# Reading an antibody interface with ubiquitin-related modifier 1 homolog

The target is ubiquitin-related modifier 1 homolog from Dictyostelium discoideum: MKVKIELSGGLELLFDKKKVHEIEFSDKNEIPLKDLILYMRDNLLKERSELFVVDDTVRPGILVLINDADWELFGGISYNVEDKDTIIFISTLHGG

The starting antibody Fv, with heavy (H:) and light (L:) chains each numbered sequentially: VH: EVQLVQSGAEVKKPGSSVKVSCKASGGTFSDYEVSWVRQAPGQGLEWMGGIPLIGLKTNYAQKFQGRVTITADESTSTAYMELSSLRSEDTAVYYCARGPVRLSGNVDFSWSWGQGTLVTVSS VL: NFMLTQPHSVSESPGKTVTISCTRSSGAFVSSSYYWYQQRPGSAPTTVIYRGDDRPSGVPDRFSGSIDSSSNSASLTISGLKTEDEADYYCQSLDVLTLIRVFGGGTKLTVL

Predicted starting complex, target first:
């Protein structure tokens, strides 16, 4: 399966300024969103993991959109990511 | 392929309301967001509002807040847009369009557009 | 709210390349929130680019989307122009904070 991830609101700075990440998971038709987030922490994140992940989910103040919709409409962290999904992570806290 | 079929053209008097329907065929209804977009004669596209069909939480453009109501009926695969307090400047073609919300693996994420519904507001 | 600004018109000869810009007035730039639509006279719009740079089935690969985050803009590029490409083109973007969608004013493409 292939997934497109986009980071915005300053989150891309934690990922070496790379905004768009296209990831392929061989032999899978779906992956839990929690596992995708932990994959991003362990394999894509370059610094300061606490600014992205807290308690196995995104840090408070990060918005998550799945295919242009609020992730809470899909059950939030419980969503199972499918082939060709686009997931956008946006930090809303950029004054600090 | 998903097809969107809208209700027929309407002629309305100022101050009245119009309700336009948009029936979807093909695909799973709840996998989509339905947007309503209007186009006045000789003008560009103007987004009025949308409804993600899974959660039914509507979003409205500020210009139409208070005059537009967007609803959906999953049992009939039909979305509706009602515009109240009509004025002559509301004369336009009204489009429904299905946008990208996906819960299952076989949905094209591009927008599909209905054929449009002409609403004419005249005295 | 933000605005999307497009040129009113562009023209170019058959076989050449044209680029139509779409500049966002304010707010966070998210490339995956951009869509492009083609509208021929008397017809409903059709999608030519979704999610920044993806093409629907049936759209030729000479249509491409691109992003310039430093100028807060998205672009539609049409290479190998054909007379059938003559149409109005609209960009659209989602406000990721409010989930409101905004259209650009449209660009009339003339193929001379």
């Amino acid at each position: 399966m292939k997934v497109k991830i986009e980071l915005s609101g300053g989150l891309e700075l934690l990922f070496d300024k790379k905004k768009v990440h296209e990831i392929e998971f061989s032999d899978k038709n779906e992956i839990p969103l929690k596992d995708l987030i932990l994959y991003m922490r362990d394999n894509l994140l370059k610094e300061r993991s606490e600014l992205f992940v807290v308690d196995d989910t995104v840090r408070p103040g990060i918005l998550v959109l799945i295919n242009d919709a609020d992730w809470e409409l899909f059950g939030g962290i419980s969503y199972n990511v499918e082939d060709k999904d686009t997931i956008i992570f946006i930090s809303t806290l950029h004054g600090g | 392929e998903v097809q969107l079929v809208q209700s027929g053209a309407e002629v309305k008097k100022p101050g009245s309301s119009v309700k336009v329907s948009c029936k979807a065929s093909g695909g799973t209804f709840s996998d989509y967001e339905v947007s309503w977009v209007r186009q006045a004669p000789g003008q560009g596209l103007e987004w009025m509002g949308g409804i993600p069909l899974i959660g039914l939480k509507t979003n409205y453009a500020q210009k139409f807040q208070g005059r537009v109501t967007i609803t959906a009926d999953e049992s009939t695969s039909t979305a509706y847009m009602e515009l109240s307090s009509l004025r002559s400047e509301d004369t336009a073609v009204y489009y429904c369009a299905r946008g990208p919300v996906r819960l299952s693996g076989n949905v094209d994420f591009s927008w599909s557009w209905g054929q449009g519904t002409l609403v004419t507001v005249s005295s | 709210n933000f605005m999307l600004t497009q040129p009113h018109s562009v023209s170019e000869s058959p076989g050449k390349t044209v680029t139509i810009s779409c500049t966002r007035s304010s707010g966070a730039f998210v490339s995956s929130s951009y869509y492009w639509y083609q509208q021929r006279p008397g017809s409903a719009p059709t999608t030519v680019i979704y999610r920044g740079d993806d093409r629907p089935s049936g759209v030729p690969d000479r249509f491409s989307g691109s992003i310039d985050s430093s100028s807060n803009s998205a672009s539609l590029t049409i290479s190998g122009l054909k007379t059938e490409d003559e149409a109005d083109y609209y960009c659209q973007s989602l406000d990721v904070l409010t989930l409101i969608r905004v259209f650009g004013g449209g660009t009339k493409l003339t193929v001379l």

All structures and effects on binding described here are computer predictions rather than measurements.

## Trial 1

The swaps are H:P100T, H:L103W, L:V96M and L:R101H. H:P100 and H:L103 only graze target N67 and E82, respectively (target residues carry no prefix). In CDR-L3, L:V96 rests against L65 and I90, and L:R101 forms a salt bridge with D68.

The set is predicted to destabilize the complex greatly, so the starting sequence remains the working design. The antibody binds in a different pose, with H:T100 at H94, H:W103 at K19, L:M96 at L51 and R59, and L:H101 at L93. Losing the D68 salt bridge may help unseat it, though no single swap can be blamed.

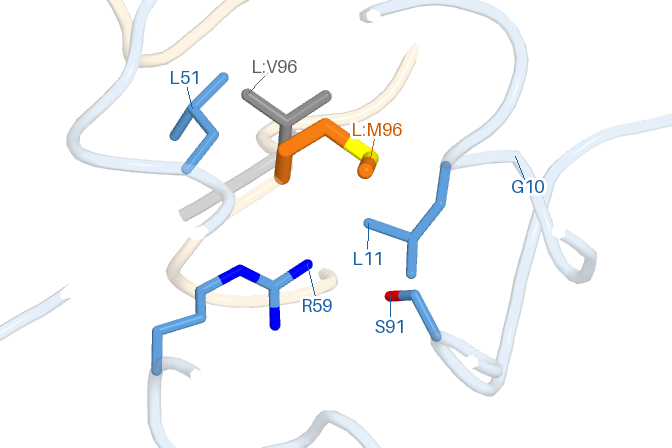
L:V96M near target G10, L11, L51, R59 and S91, with the old binder overlaid on the new pose, the old side chain gray, the new one orange and target residues blue. The close-ups each come from a single predicted structure, whose polar contacts are dashed; the description keeps to bonds found in a majority of the models.

## Trial 2

H:R102N replaces a CDR-H3 arginine lying loosely beside N67, F74, Y79, E82 and D85. L:R51N replaces a CDR-L2 arginine that presses against N67 and T86, hydrogen-bonds to both, and makes a backbone hydrogen bond with K4.

Strong destabilization is predicted. The antibody has no reliable placement, so new contacts cannot be read. Asparagine may be too short to span the residues that L:R51 links.

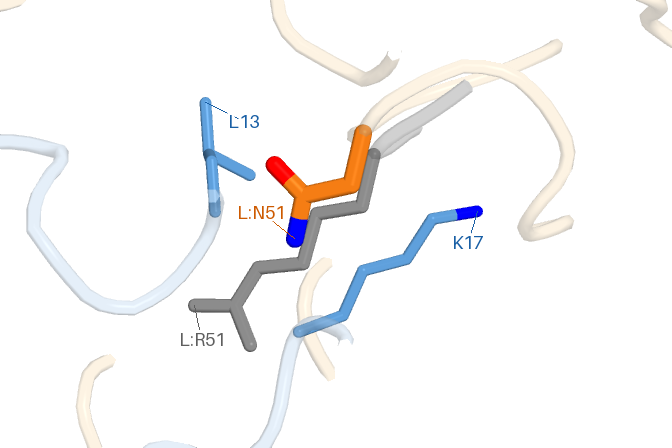
L:R51N with target L13 and K17, the old binder overlaid on the new pose.

## Trial 3

H:R102W changes the same loosely placed arginine, while L:L94R replaces a CDR-L3 leucine that lies against D68.

This pair is predicted to destabilize the complex severely, and no dependable pose emerges. An arginine near acidic D68 looks attractive, but L:R101 already pairs with that residue, so crowding is one possible cost.

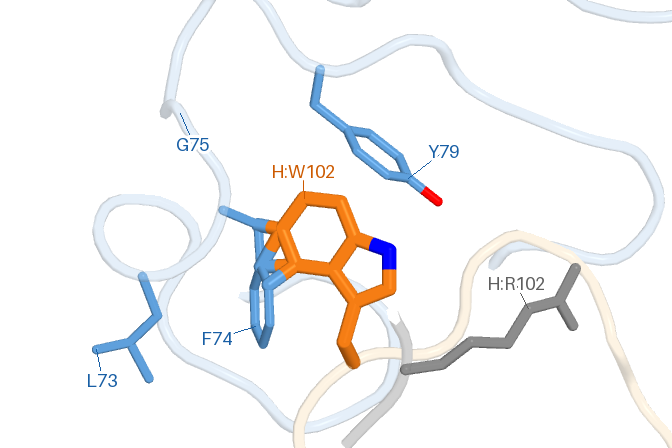
H:R102W with target L73, F74, G75 and Y79, the old binder overlaid on the new pose.

## Trial 4

H:P100N removes the proline that brushes N67. L:Y35D removes a CDR-L1 tyrosine that leans on D68 and hydrogen-bonds to it.

The prediction is a far less stable complex, with an uncertain pose. Aspartate would put a negative charge beside D68, which is probably unfavorable, and losing proline may also loosen CDR-H3.

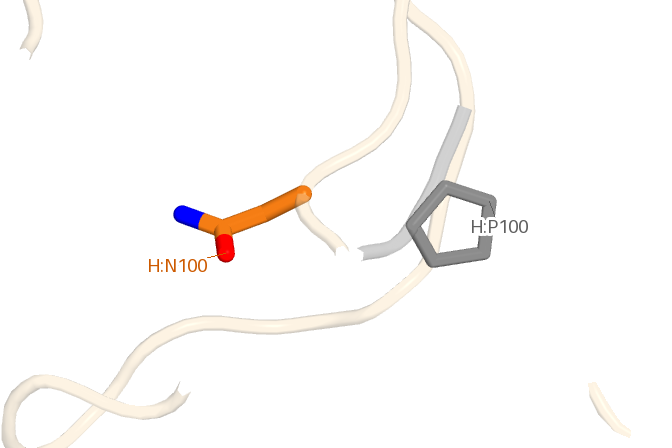
H:P100N with the old binder overlaid on the new pose and no target residue near enough to draw.

## Trial 5

H:L103K changes the CDR-H3 leucine at the edge of E82. L:S33L changes a CDR-L1 serine with no consistent target contact.

Together they are predicted to stabilize the complex greatly, and both enter the working design. L:L33 now nestles against L65, D68 and I88, while H:K103 only skims the stretch from E82 to D85. Nearby contacts shift, with L:V30 gaining I90 and L:L99 losing L65. Leucine plausibly helps by covering the nonpolar strand residues L65 and I88, and lysine may suit its mostly acidic surroundings, but their contributions cannot be separated.

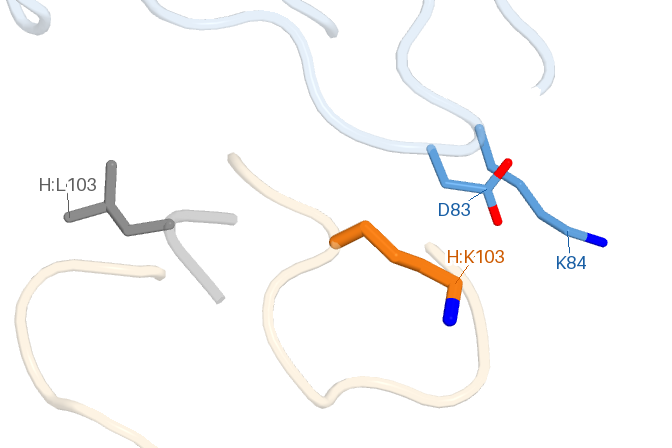
H:L103K with target D83 and K84, the old binder overlaid on the new pose.

## Trial 6

The swaps are H:I54Y and H:V101E. In CDR-H2, H:I54 sits on the helical residues L73 and F74. H:V101 touches A69 and F74 and makes a backbone hydrogen bond with N67.

The complex is predicted to lose stability. H:Y54 keeps both helix contacts, but H:E101 holds none of valine's, and H:R102 leaves F74. A carboxylate is probably a poor match for this nonpolar patch.

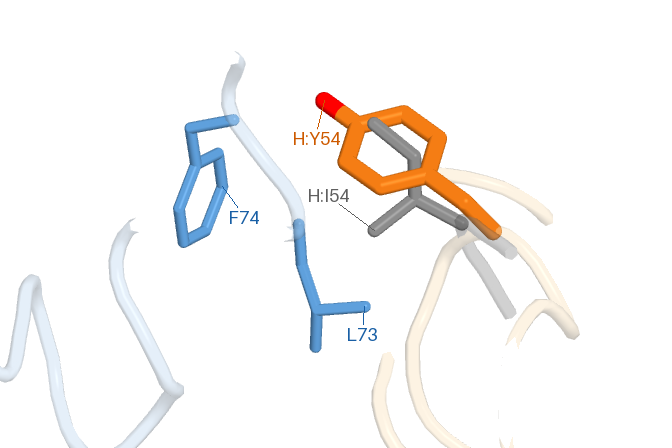
H:I54Y with target L73 and F74.

## Trial 7

H:F109K replaces a CDR-H3 ring resting on N67, and L:L94N replaces a leucine now only lightly touching L65 and D68.

These swaps are predicted to destabilize the complex sharply. H:K109 lands near the like charge of K84, and L:N94 merely grazes D68. Acidic H:E33 also ends up close to D68. Repulsion at both sites, along with the loss of the ring, may explain the result.

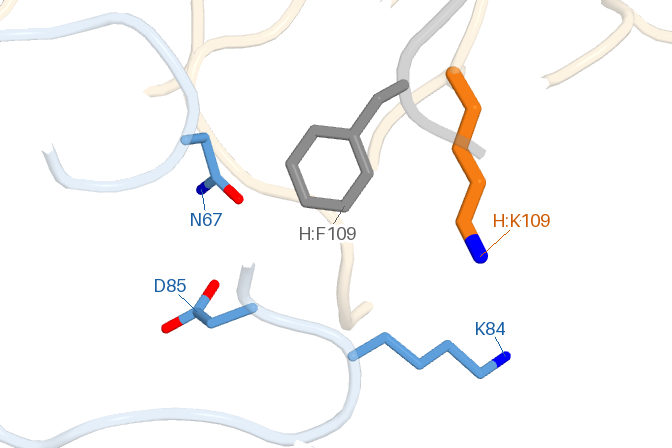
H:F109K with target N67, K84 and D85.

## Trial 8

L:V30R alters a CDR-L1 valine tucked against E6, I88 and I90. L:R101K alters the arginine that lies against D68 and forms a salt bridge with it.

A large loss of stability is predicted, with no trustworthy pose. Arginine may be too long and polar for valine's site, and lysine, although still positive, may not reproduce arginine's geometry at D68.

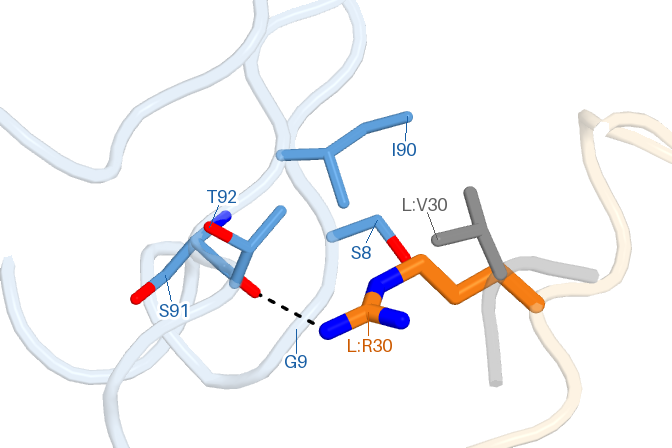
L:V30R with target S8, G9, I90, S91 and T92, the old binder overlaid on the new pose.

## Trial 9

H:V101S changes the valine that meets N67, A69 and F74. L:S32Y changes a CDR-L1 serine with both side-chain and backbone hydrogen bonds to E6.

The pair is predicted to destabilize the complex. L:Y32 spreads over K4, E6, V20, T86 and I88 but keeps only the backbone bond, and H:S101 has no lasting contact. The tyrosine's wider reach apparently does not make up for the lost hydrogen bonds and valine packing.

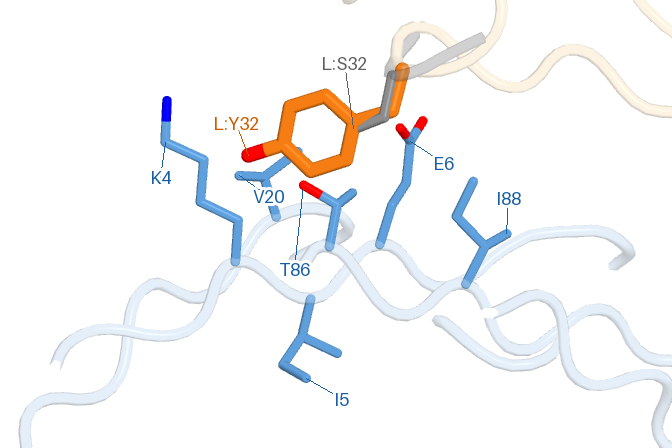
L:S32Y with target K4, I5, E6, V20, T86 and I88.

## Trial 10

H:R102I replaces an arginine that rests on F74 in the working design. L:D53V replaces a CDR-L2 aspartate just within reach of K4.

Destabilization is predicted. H:I102 still meets F74, while L:V53 has no consistent partner. Elsewhere, H:I54 loses F74, H:V101 loses A69 and its bond to N67, and H:E33 approaches D68. The cost may lie in these shifts among neighbors.

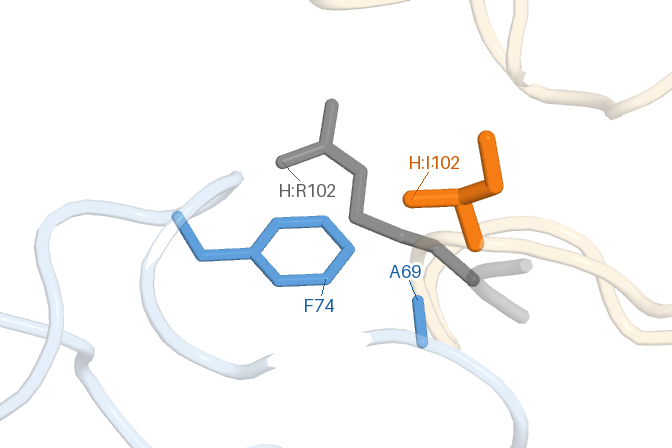
H:R102I with target A69 and F74, the old binder overlaid on the new pose.

## Trial 11

This trial combines H:F109N, L:L33W, L:Y35H and L:L97P. Beforehand, H:F109 touches N67; L:L33 covers L65, D68 and I88; L:Y35 engages D68; and L:L97 brushes L63 and T92.

The combination is predicted to destabilize the complex heavily. H:N109 and L:P97 lose steady contact. L:W33 covers L65, I88 and I90 but leaves D68, and L:H35 keeps a hydrogen bond to D68 without tyrosine's packing. Thinner packing around N67 and D68 is a plausible cause.

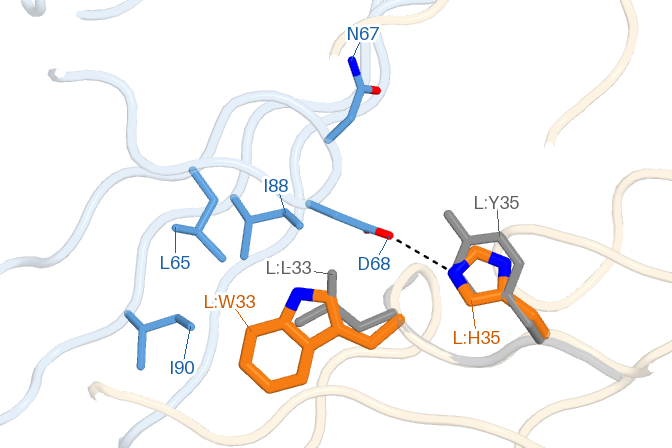
L:L33W and L:Y35H with target L65, N67, D68, I88 and I90.

## Trial 12

The swaps are H:I54R, H:F109R, L:V30H and L:L94H. H:I54 lies on L73 and F74, H:F109 on N67, and L:V30 on E6, I88 and I90, while L:L94 skirts L65 and D68.

The predicted complex is much less stable, despite new polar contacts. H:R109 forms salt bridges with E82 and D85, L:H30 hydrogen-bonds to S8, and L:H94 to D68. However, H:R54 only grazes L73, and H:V101 loses N67, A69 and F74. The polar gains probably cannot repay the lost nonpolar packing on the helix.

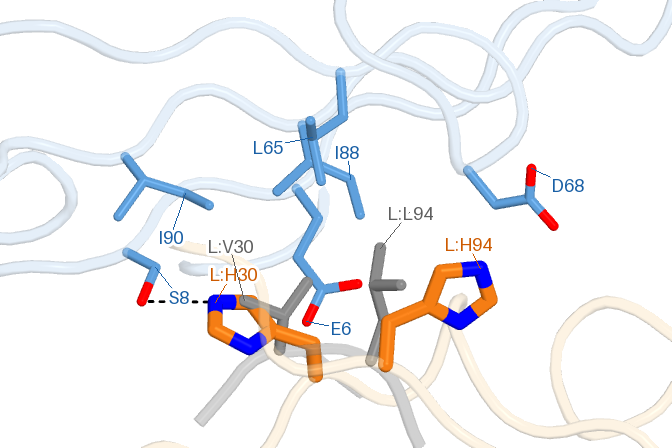
L:V30H and L:L94H with target E6, S8, L65, D68, I88 and I90.

## Trial 13

H:T28I changes a CDR-H1 threonine with no regular target partner. L:V30I adds a carbon to the valine beside E6, I88 and I90.

Predicted stability is essentially unchanged, and neither swap is kept. H:I28 remains unengaged, while L:I30 keeps valine's contacts and adds S8. Gains elsewhere, such as a salt bridge from L:D53 to K4, may be offset by losses, such as H:R102 leaving F74.

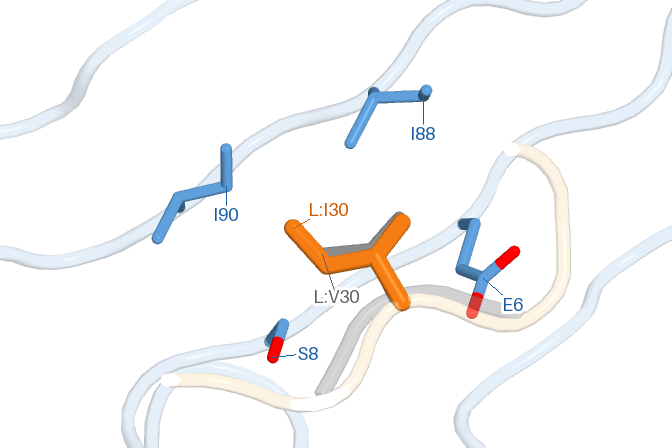
L:V30I with target E6, S8, I88 and I90.

## Trial 14

L:V30I returns at the site beside E6, I88 and I90, now with L:A28E. That CDR-L1 alanine makes only glancing contact with S8, G9 and I90.

The pair is predicted to stabilize the complex, and both swaps join the working design. L:E28 hydrogen-bonds to S8 and the backbone of G9 and rests against G9, although it also nears acidic E12. L:I30 again adds S8. Because the isoleucine made the same contacts in the neutral trial 13, the glutamate's hydrogen bonds are the likelier source of the gain, though it is never tested alone.

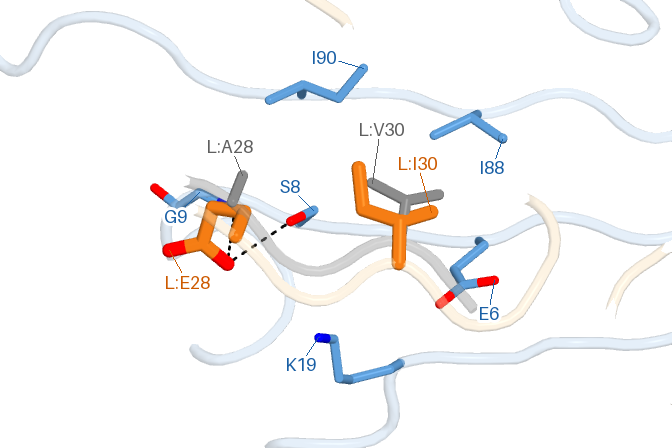
L:V30I and L:A28E with target E6, S8, G9, K19, I88 and I90.

## Trial 15

Here the swaps are H:K57A, H:G99R, L:V96A and L:L97F. Neither heavy-chain residue has a persistent target contact. L:V96 sits against L65 and I90, and L:L97 lightly touches L63 and T92.

The set is predicted to destabilize the complex. H:A57 stays unengaged, and H:R99 hydrogen-bonds to the backbone of N67 and D68. L:A96 retains only faint contacts, while L:F97 settles on L63 and T92. The contacts do not clearly explain the loss, though replacing glycine with a bulky residue could strain CDR-H3.

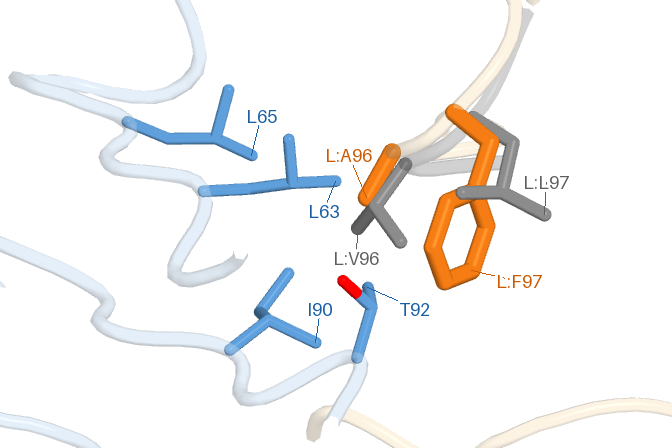
L:V96A and L:L97F with target L63, L65, I90 and T92.

## Trial 16

L:V96A and L:L97F are tried again from the same starting contacts, this time with H:P52V and L:D54E. In CDR-H2, H:P52 rests on L73, while L:D54 in CDR-L2 currently has no steady partner.

A slight stabilization is predicted, and all four swaps are carried forward. H:V52 keeps L73, and L:E54 remains unengaged. L:F97 covers L63, I90 and T92, perhaps compensating for the smaller L:A96. H:K57 now reaches L73, and L:E28 forms a salt bridge with K19. The contrast with trial 15 suggests that H:K57A or H:G99R was costly there, although H:P52V or L:D54E could instead be helping here.

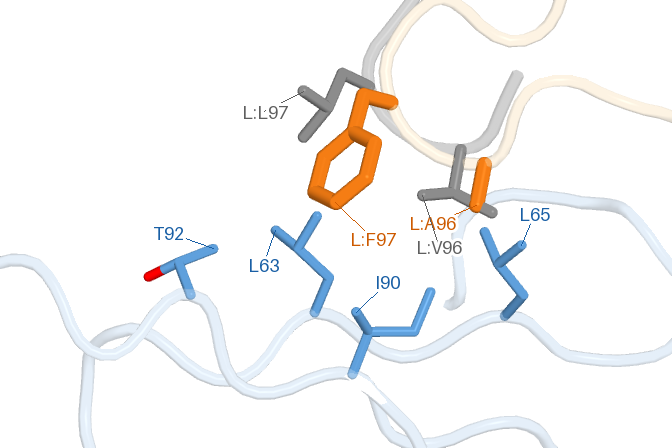
L:V96A and L:L97F in this variant, with target L63, L65, I90 and T92.

## What the target favors

The best design overall is: VH: EVQLVQSGAEVKKPGSSVKVSCKASGGTFSDYEVSWVRQAPGQGLEWMGGIVLIGLKTNYAQKFQGRVTITADESTSTAYMELSSLRSEDTAVYYCARGPVRKSGNVDFSWSWGQGTLVTVSS VL: NFMLTQPHSVSESPGKTVTISCTRSSGEFISSLYYWYQQRPGSAPTTVIYRGDERPSGVPDRFSGSIDSSSNSASLTISGLKTEDEADYYCQSLDAFTLIRVFGGGTKLTVL

It carries H:P52V, H:L103K, L:A28E, L:V30I, L:S33L, L:D54E, L:V96A and L:L97F. Its interface is confidently modelled, and the complex is predicted to be far more stable than the starting one.

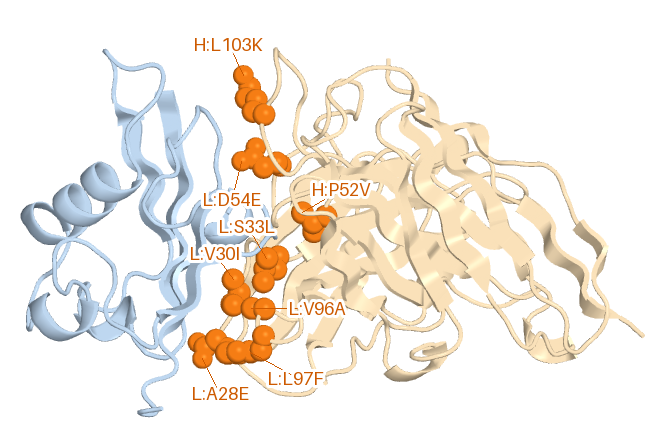
The whole final complex, with the target pale blue, the binder pale orange and side chains that differ from the start as orange spheres.

The predictions favor nonpolar cover on two target surfaces. The strand face around L63, L65, I88 and I90 takes aliphatic side chains at L:30, L:33 and L:99, and accepts phenylalanine at L:97 beside a small L:96. The helical L73 and F74 take hydrophobic residues at H:52, H:54 and H:101, supported by H:R102.

Polar anchors complete the favored interface. D68 pairs with L:Y35 and L:R101, and E6 with L:S31 and L:S32. L:R51 links K4, N67 and T86, while the ring of H:F109 lies over N67 and K84. A glutamate at L:28 reaches S8 and K19, and lysine is accommodated at H:103 beside K84.

The predictions disfavor designs that put polar residues at H:101 or H:109, place arginine or histidine at L:30, or replace L:Y35, L:R51, L:R101 or H:R102. Since every swap comes with others, these warnings are patterns rather than isolated effects. Across them, new salt bridges and larger side chains do not appear to compensate for disturbing the nonpolar patches or the network around N67 and D68.